# Fitting a nanobody to the helices of a DUF3572 protein

The surface this nanobody covers is mostly helical: a greasy patch of leucines and a phenylalanine, bordered by serines, acidic side chains and a lysine. It belongs to a DUF3572 domain-containing protein from unclassified Rhodospirillaceae.

The target sequence, which may be one domain of the protein: MPFLHLPTKTQRDEAETLALNIASFLFSEDERLATFLGTTGIDGSDLKRTLATTDVQIGILEYLLSREDFLLEFCELNNIDPEYPKTAATILSGERPNW

The starting nanobody: QVQLQESGGGLVQAGGSLRLSCAASGSDISDDIAGWYRQAPGKQREFVAISNSEYGHEAGSVKGRFTISRDNAKNTVYLQMNSLEPEDTAVYYCNVLEDSTIYWGQGTQVTVSA

This is the structural model for those sequences.
Amino acid sequence: MPFLHLPTKTQRDEAETLALNIASFLFSEDERLATFLGTTGIDGSDLKRTLATTDVQIGILEYLLSREDFLLEFCELNNIDPEYPKTAATILSGERPNW
Amino acid sequence: QVQLQESGGGLVQAGGSLRLSCAASGSDISDDIAGWYRQAPGKQREFVAISNSEYGHEAGSVKGRFTISRDNAKNTVYLQMNSLEPEDTAVYYCNVLEDSTIYWGQGTQVTVSA
């Protein structure tokens, strides 16, 4: 195998920041929050304890990726490449990017 | 059931500081996710900071200058704003997430003059 890339601390920090920015986007409007909770089955009271955990942050990124309408809206508002949230989910999960 | 009141806004010169307060009544918000958002004229509301009881996170555009914090004895969330710039001029809103519902304050105006 050629050299494989492992996430750096900076890459993980940026991916976590993106996940928290996505959470803030979801929590800024009642409809977005309701759809997120309904689709994932998460009780909102669990989020107050778990928002900073890697597992929940991966789940937030993957939820956004499953909602093309929210994904495109979020990325346009934040001037983010629409491919980056998938990369961020991979970084937080510890999976190596493919070439 | 949660009522939020923001305060601490006003007019300040660039480089100055303000501390915004978000006082909650009707329910204890110590364990709730709380956030600060801002909306400048003609722009969409943007994220500023978010916290739970153990974690605070600020948007990249204000990181290092703004800090979210809490005083649970006063049932209040704060936004400390340092090194203010004219681009920080906006109405600032707090919110909390309680029982799957978002509760918003009415907002406080921050104006930063050159």
């Amino acid at each position: 195998m050629p050299f494989l890339h492992l996430p750096t601390k900076t890459q993980r920090d940026e991916a976590e920041t993106l996940a928290l920015n996505i959470a803030s986007f979801l929590f800024s409007e009642d409809e977005r929050l309701a759809t997120f909770l309904g689709t994932t089955g998460i009780d909102g009271s669990d989020l107050k304890r778990t928002l900073a955990t890697t597992d929940v942050q991966i789940g937030i990124l993957e939820y956004l990726l499953s909602r093309e309408d929210f994904l495109l809206e979020f990325c346009e508002l934040n001037n983010i490449d629409p491919e980056y949230p998938k990369t961020a989910a991979t970084i937080l999960s510890g999976e190596r990017p493919n070439w | 059931q949660v009522q939020l009141q923001e305060s601490g806004g006003g007019l300040v010169q660039a480089g100055g500081s303000l501390r915004l307060s978000c006082a909650a009544s009707g329910s204890d918000i110590s364990d709730d996710i709380a956030g600060w958002y801002r909306q400048a004229p003609g722009k969409q509301r943007e994220f500023v900071a978010i916290s739970n009881s153990e974690y605070g996170h600020e948007a990249g555009s204000v990181k290092g200058r703004f800090t979210i914090s809490r005083d649970n004895a006063k049932n209040t969330v704060y936004l400390q704003m340092n090194s203010l710039e004219p681009e920080d001029t906006a109405v600032y809103y707090c919110n909390v997430l309680e029982d799957s519902t978002i509760y918003w304050g009415q907002g406080t105006q921050v104006t930063v003059s050159a």

All structures and binding outcomes here are computed predictions, not measurements. Residues are numbered sequentially along each chain, with no antibody scheme.

At the start, binder Ile33, Ile50, Leu97 and Ile102 gather around target Phe27. CDR1 lies by target Lys48, CDR2 reaches target Leu20, and the framework covers target Ser24 and Ser28. Each variant is compared with its parent, the best design so far.

## 1. I33F/N52Y/H57F/I102K

Would I33F/N52Y/H57F/I102K be preferred over the parent? No, the parent is predicted to bind better.

The variant cannot be placed reliably, so only the old contacts offer clues. Aromatic rings replace binder Ile33, nestled among target Phe27, Leu47, Lys48 and Leu51; Asn52, hydrogen-bonded to the target's Lys48 backbone; and His57, beside target Thr17 and Leu20. Binder position 102 gains a charge near target Phe27. Crowding or buried charge could be responsible.

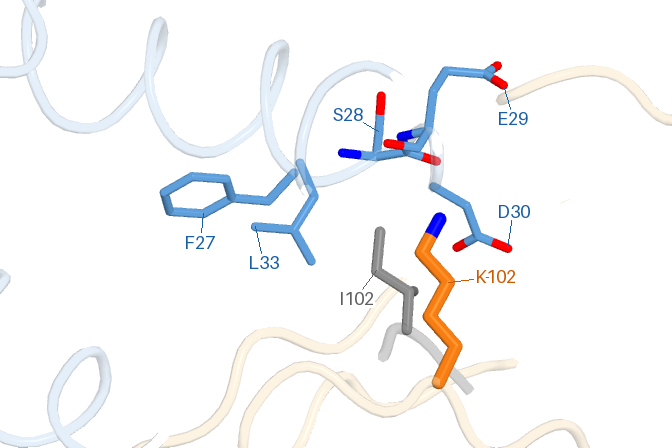
I102K near target Phe27, Glu29 and Leu33, with the old side chain gray, the new one orange and target residues blue. These views use one predicted model apiece and draw its polar contacts as dashes; some don't hold up in repeat predictions, and the text doesn't count them.

## 2. D28K/S30R/D32N/H57F

What's the likely effect of D28K/S30R/D32N/H57F? A loss in predicted binding.

Binder Asp28 and Ser30 have no steady contacts, Asp32 grazes target Lys48, and His57 rests on target Thr17 and Leu20. The variant's position is uncertain. A more positive CDR1 may repel the lysine, though H57F could also contribute.

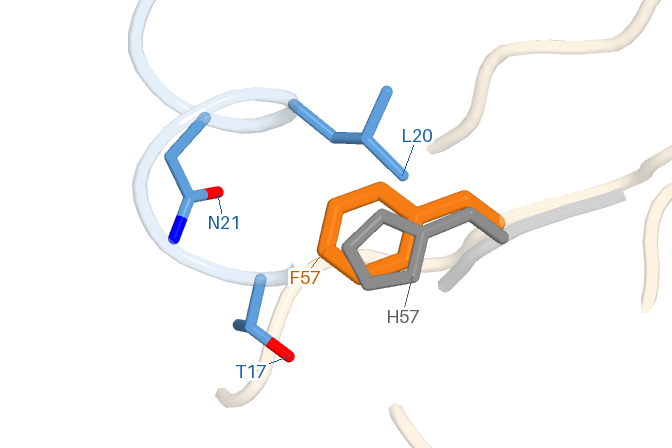
H57F with target Thr17, Leu20 and Asn21.

## 3. D32E/H57N

Is D32E/H57N tolerated without loss of affinity? Yes, and predicted affinity even improves.

Binder Glu32, one carbon longer than aspartate, turns a glancing contact with target Lys48 into a salt bridge, while binder Asp31 eases off that lysine. Binder Asn57 stays against target Leu20 but gives up Thr17. The salt bridge is a plausible cause, although neither swap is tested alone. This variant becomes the parent.

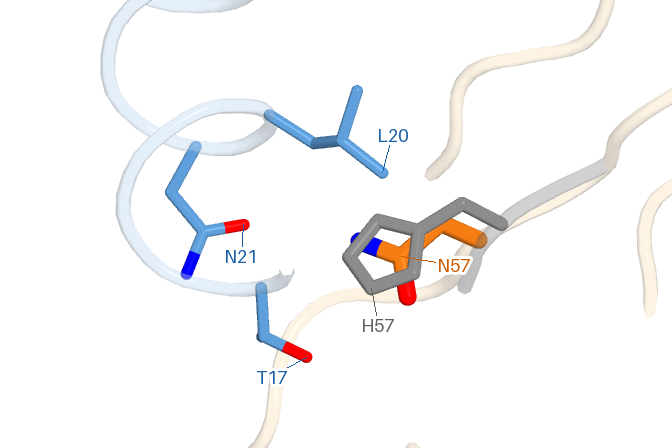
H57N beside target Thr17, Leu20 and Asn21.

## 4. N52D

Would N52D engage the target better than the parent? No, the parent is predicted to bind far better.

Binder Asn52 hydrogen-bonds to the backbone of target Lys48, and with aspartate no dependable complex emerges. The two side chains have nearly the same shape, which points to chemistry: a negative charge probably sits badly beside backbone carbonyls and the target's greasy Leu51.

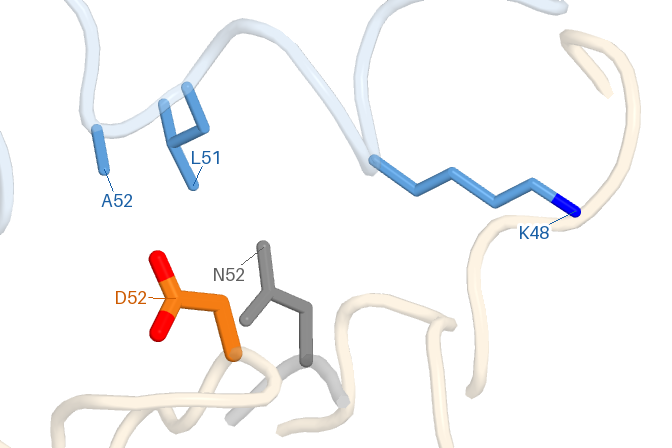
N52D with target Lys48, Leu51 and Ala52.

## 5. D31E/I33F/S100I/I102V

What is D31E/I33F/S100I/I102V likely to do? It causes a large loss in predicted binding.

The new contacts are unresolved. S100I removes the hydroxyl from a residue that hydrogen-bonds to the target's Gly44 backbone. Around target Phe27, I33F adds bulk and I102V removes some, while D31E alters only a faint contact with target Lys48. The blame cannot be divided among them.

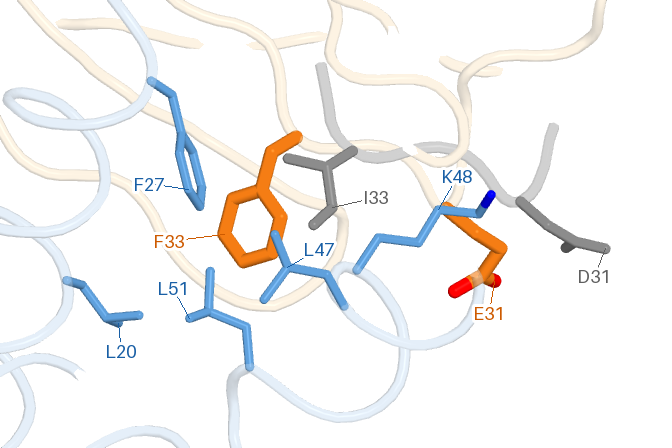
I33F and D31E near target Phe27, Leu47, Lys48 and Leu51.

## 6. L97M/I102M

Is L97M/I102M tolerated? No, predicted affinity falls.

Binder Leu97 lies against target Phe27 and Leu47, and binder Ile102 against target Phe27 and Leu33. Methionine is hydrophobic too, but unbranched and more flexible, so the pair may fit less snugly. With no trustworthy placement of the variant, that remains a guess.

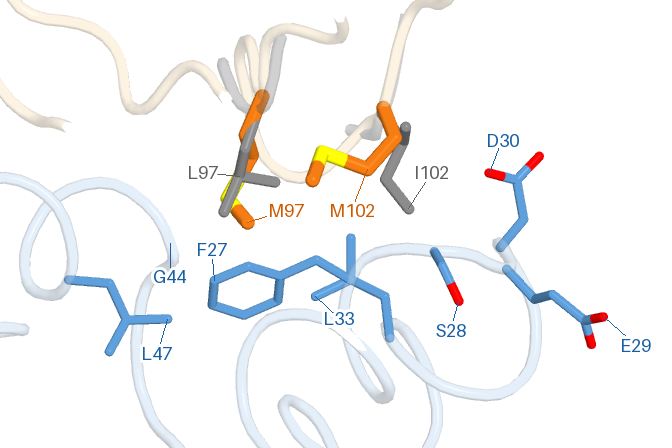
L97M and I102M around target Phe27, Leu33 and Leu47.

## 7. L97V

Would L97V be preferred over the parent? No, the parent is expected to bind better.

Binder Val97 still meets target Phe27 but no longer reaches Leu47. Binder Tyr55 picks up target Leu51 and Ala52, which does not make up the difference. Valine seems too small to fill the space at position 97.

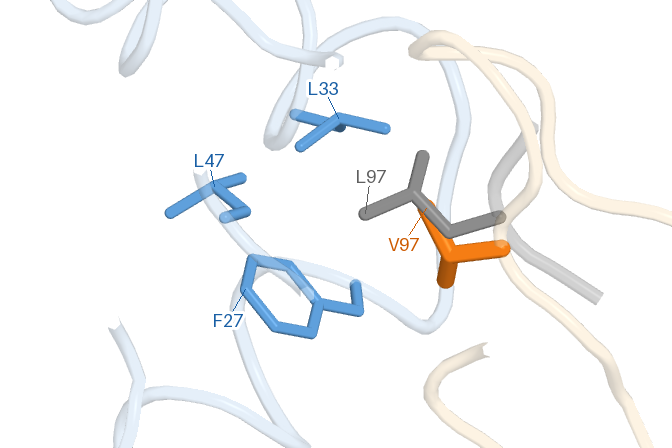
L97V with target Phe27, Leu33 and Leu47.

## 8. E32D/S100G

What's the likely effect of E32D/S100G? Weaker binding, by the prediction.

Both swaps alter polar anchors: binder Glu32's salt bridge with target Lys48, and binder Ser100's hydrogen bond to target Gly44. Aspartate has less reach, and glycine drops the hydroxyl and may loosen the loop. The modelled complex is too uncertain to show which matters.

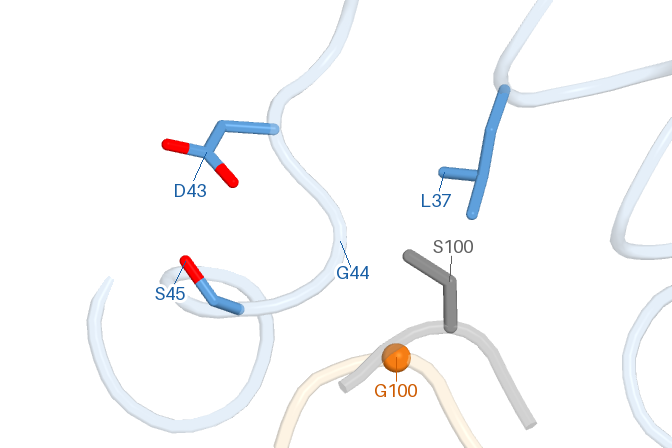
S100G near target Leu37, Gly44 and Ser45.

## 9. I33F/N52L/Y55G/N95G

Can the binder take I33F/N52L/Y55G/N95G without losing affinity? No, predicted affinity drops sharply.

The swaps remove binder Asn52 and Asn95, which hydrogen-bond to the target backbone at Lys48 and Phe27, and strip binder Tyr55's ring from target Leu20. No convincing arrangement results. I33F again appears in a losing variant, making it suspect, but always in company.

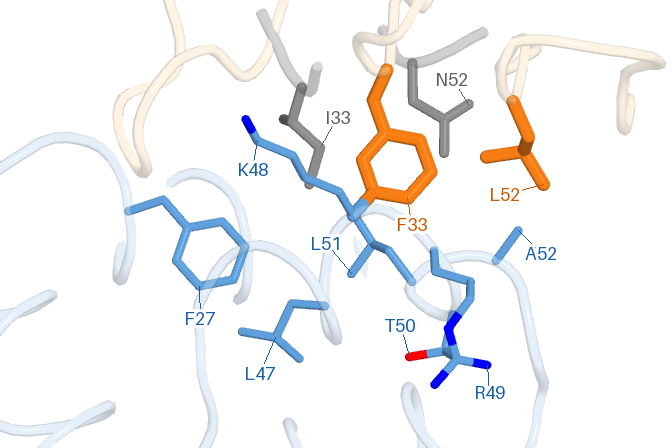
I33F and N52L with target Phe27, Leu47, Lys48 and Leu51.

## 10. Y55I

Would Y55I be preferred for engaging the target? Yes, it is predicted to bind far better.

In the parent, binder Tyr55 leans only on target Leu20, whereas Ile55 meets target Leu20, Leu51 and Ala52. A compact, branched hydrocarbon probably suits this nonpolar patch better than a long ring with a polar tip. The gain belongs to this one swap, which is carried forward.

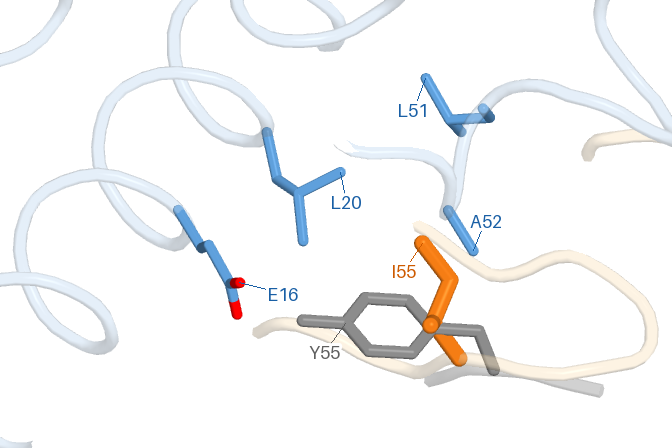
Y55I among target Glu16, Leu20, Leu51 and Ala52.

## 11. N52A/E54D/G56T/T101S

What should we expect from N52A/E54D/G56T/T101S? A gain in predicted binding.

Binder position 52 trades its hydrogen bond to target Lys48 for a light touch on target Leu51, so that bond is dispensable here. Binder Asp54 and Thr56 make no lasting contact, Ser101 just brushes target Leu33, and binder Tyr37 settles against target Ser24. These small shifts do not clearly explain the gain. All four swaps enter the parent.

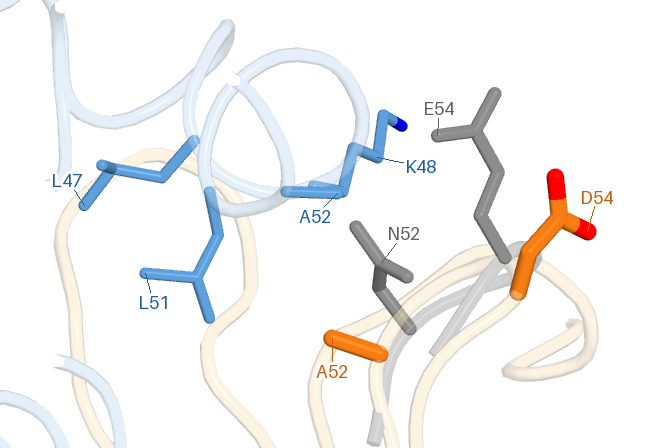
N52A and E54D near target Lys48, Leu51 and Ala52.

## 12. I55F/L97M

Is I55F/L97M tolerated without loss of affinity? No, modelled affinity declines.

Both positions keep their partners, with binder Phe55 adding target Leu51 and binder Met97 adding target Leu47. However, binder Tyr37 loses its packing against target Ser24, as does binder Ile102 against target Glu29. The longer side chains may nudge the rest of the interface out of place.

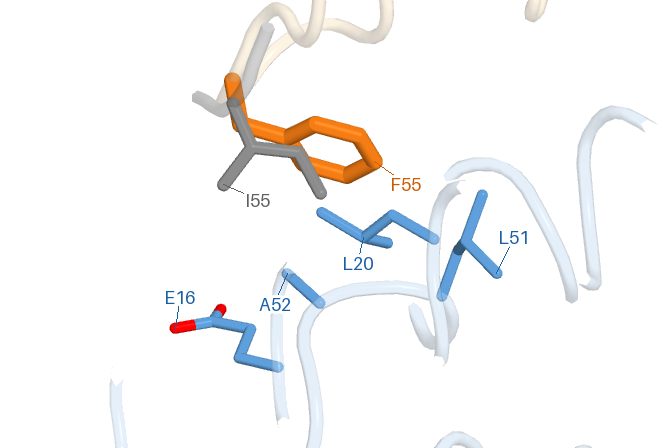
I55F with target Leu20, Leu51 and Ala52.

## 13. E58Y

Would E58Y be preferred over the parent? No, neither is predicted to bind better.

Glutamate and tyrosine alike only skim target Asn21, suggesting a peripheral position. The hydrogen bond from binder Gln44 to target Glu73 disappears at no evident cost. The parent stays.

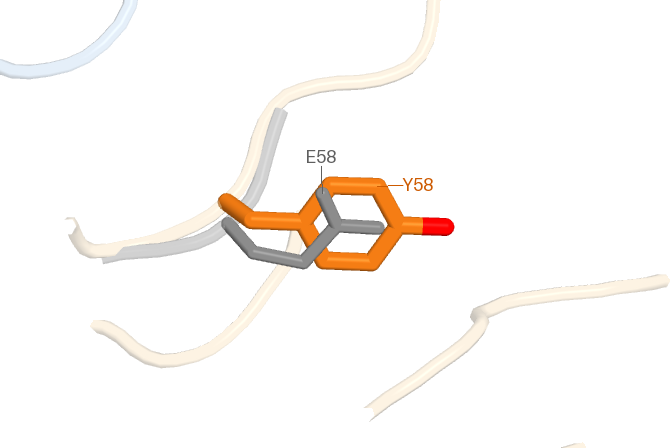
E58Y, with no target residue close enough to draw.

## 14. I33G/I55L/N95D/L97I

What's the likely effect of I33G/I55L/N95D/L97I? A large predicted loss.

Binder Gly33 abandons target Phe27, Leu47 and Leu51. Binder Asp95 exchanges the hydrogen bond to target Phe27 for a salt bridge with target Lys48, and binder Glu32 loses its own bridge. Binder Ile50 also shifts from the phenylalanine to the lysine.

Binder Leu55 and Ile97 add target Leu51 and Lys48, respectively, without rescuing the variant. Hollowing out the cluster around target Phe27 is the likeliest explanation, though no swap is isolated.

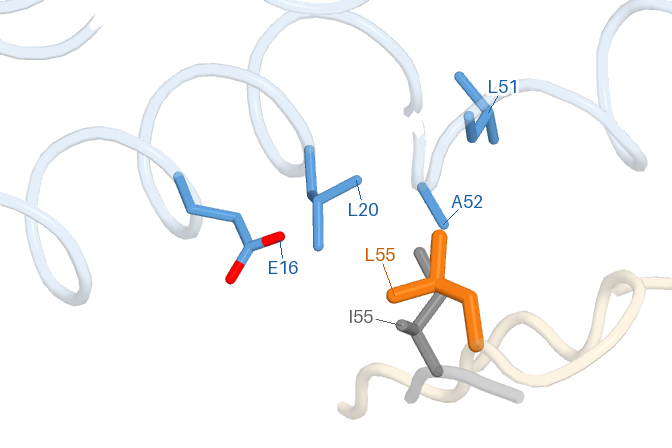
I55L beside target Leu20, Leu51 and Ala52.

## 15. E32D/A52N/I55V/L97I

Does affinity hold up under E32D/A52N/I55V/L97I? No, it is predicted to fall.

Binder Asp32 keeps the salt bridge with target Lys48, and binder Asn52 regains that lysine's backbone. Binder Val55 and Ile97 retain the parent's partners, while hydrogen bonds to target Glu73 and Gly44 vanish. Shorter side chains at binder positions 32 and 55 may fit less well, but the contacts leave the cause open.

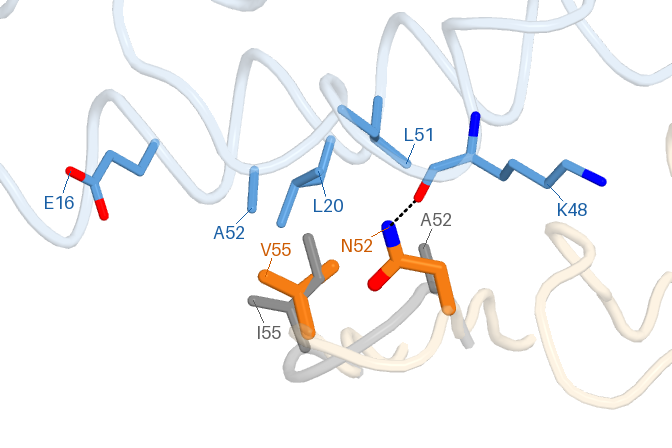
I55V and A52N with target Leu20, Lys48, Leu51 and Ala52.

## 16. L97I

Would L97I alone be preferred over the parent? No, the two are predicted to bind about equally.

Like leucine, binder Ile97 sits against target Phe27 and Leu33, and binder Ile102 gains target Ser28. The hydrogen bonds to target Glu73 and Gly44 vanish again, so the previous variant's loss probably involves its other swaps. The parent keeps Leu97.

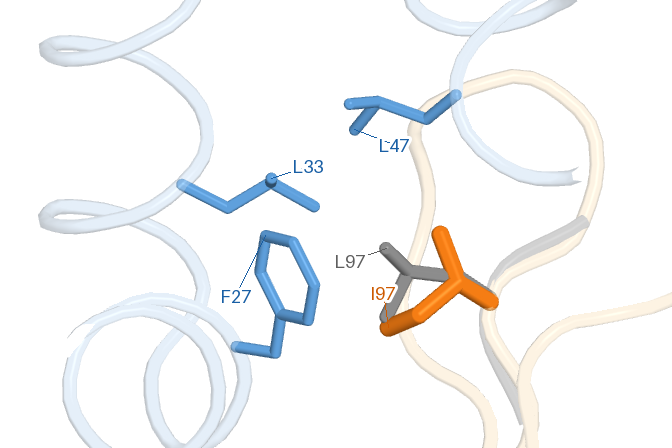
L97I with target Phe27, Leu33 and Leu47.

## What this target wants

The best design is variant 11, which carries D32E/N52A/E54D/Y55I/G56T/H57N/T101S. Its interface is modelled with confidence, and it is predicted to bind far better than the start.

Its sequence: QVQLQESGGGLVQAGGSLRLSCAASGSDISDEIAGWYRQAPGKQREFVAISASDITNEAGSVKGRFTISRDNAKNTVYLQMNSLEPEDTAVYYCNVLEDSSIYWGQGTQVTVSA

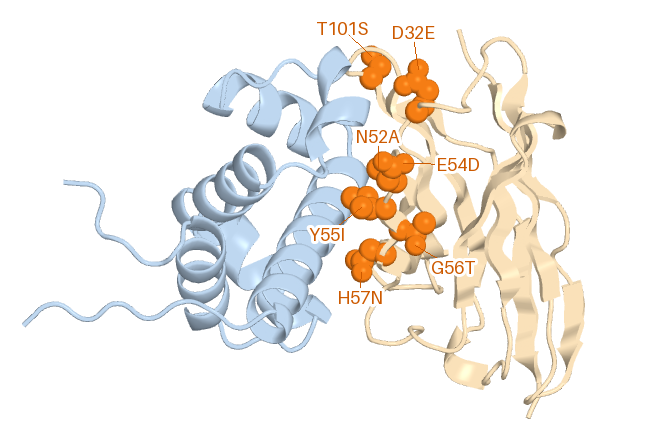
The final complex, with the target pale blue, the binder pale orange and side chains that differ from the start as orange spheres.

The predictions favor branched, medium-sized hydrophobic side chains. Binder Ile33, Ile50, Leu97 and Ile102 surround target Phe27, and position 97 accepts isoleucine but fares worse with valine. The clearest single gain is isoleucine at binder position 55, against target Leu20 and Ala52.

Around that core, the favored design pairs binder Glu32 with target Lys48. Binder Asn57 hydrogen-bonds to target Asn21, and binder Tyr37, Asn95 and Ser100 to the target backbone. The framework's Phe47 and Trp104 cover target Ser24 and Ser28.

The predictions argue most directly against aspartate at binder position 52, where a small, neutral residue serves. Evidence from combined swaps also discourages phenylalanine or glycine at binder position 33, methionine at 97, replacing Asn95 and adding positive charge to CDR1. Extra contacts bring no predicted benefit when they come with a disrupted cluster around target Phe27.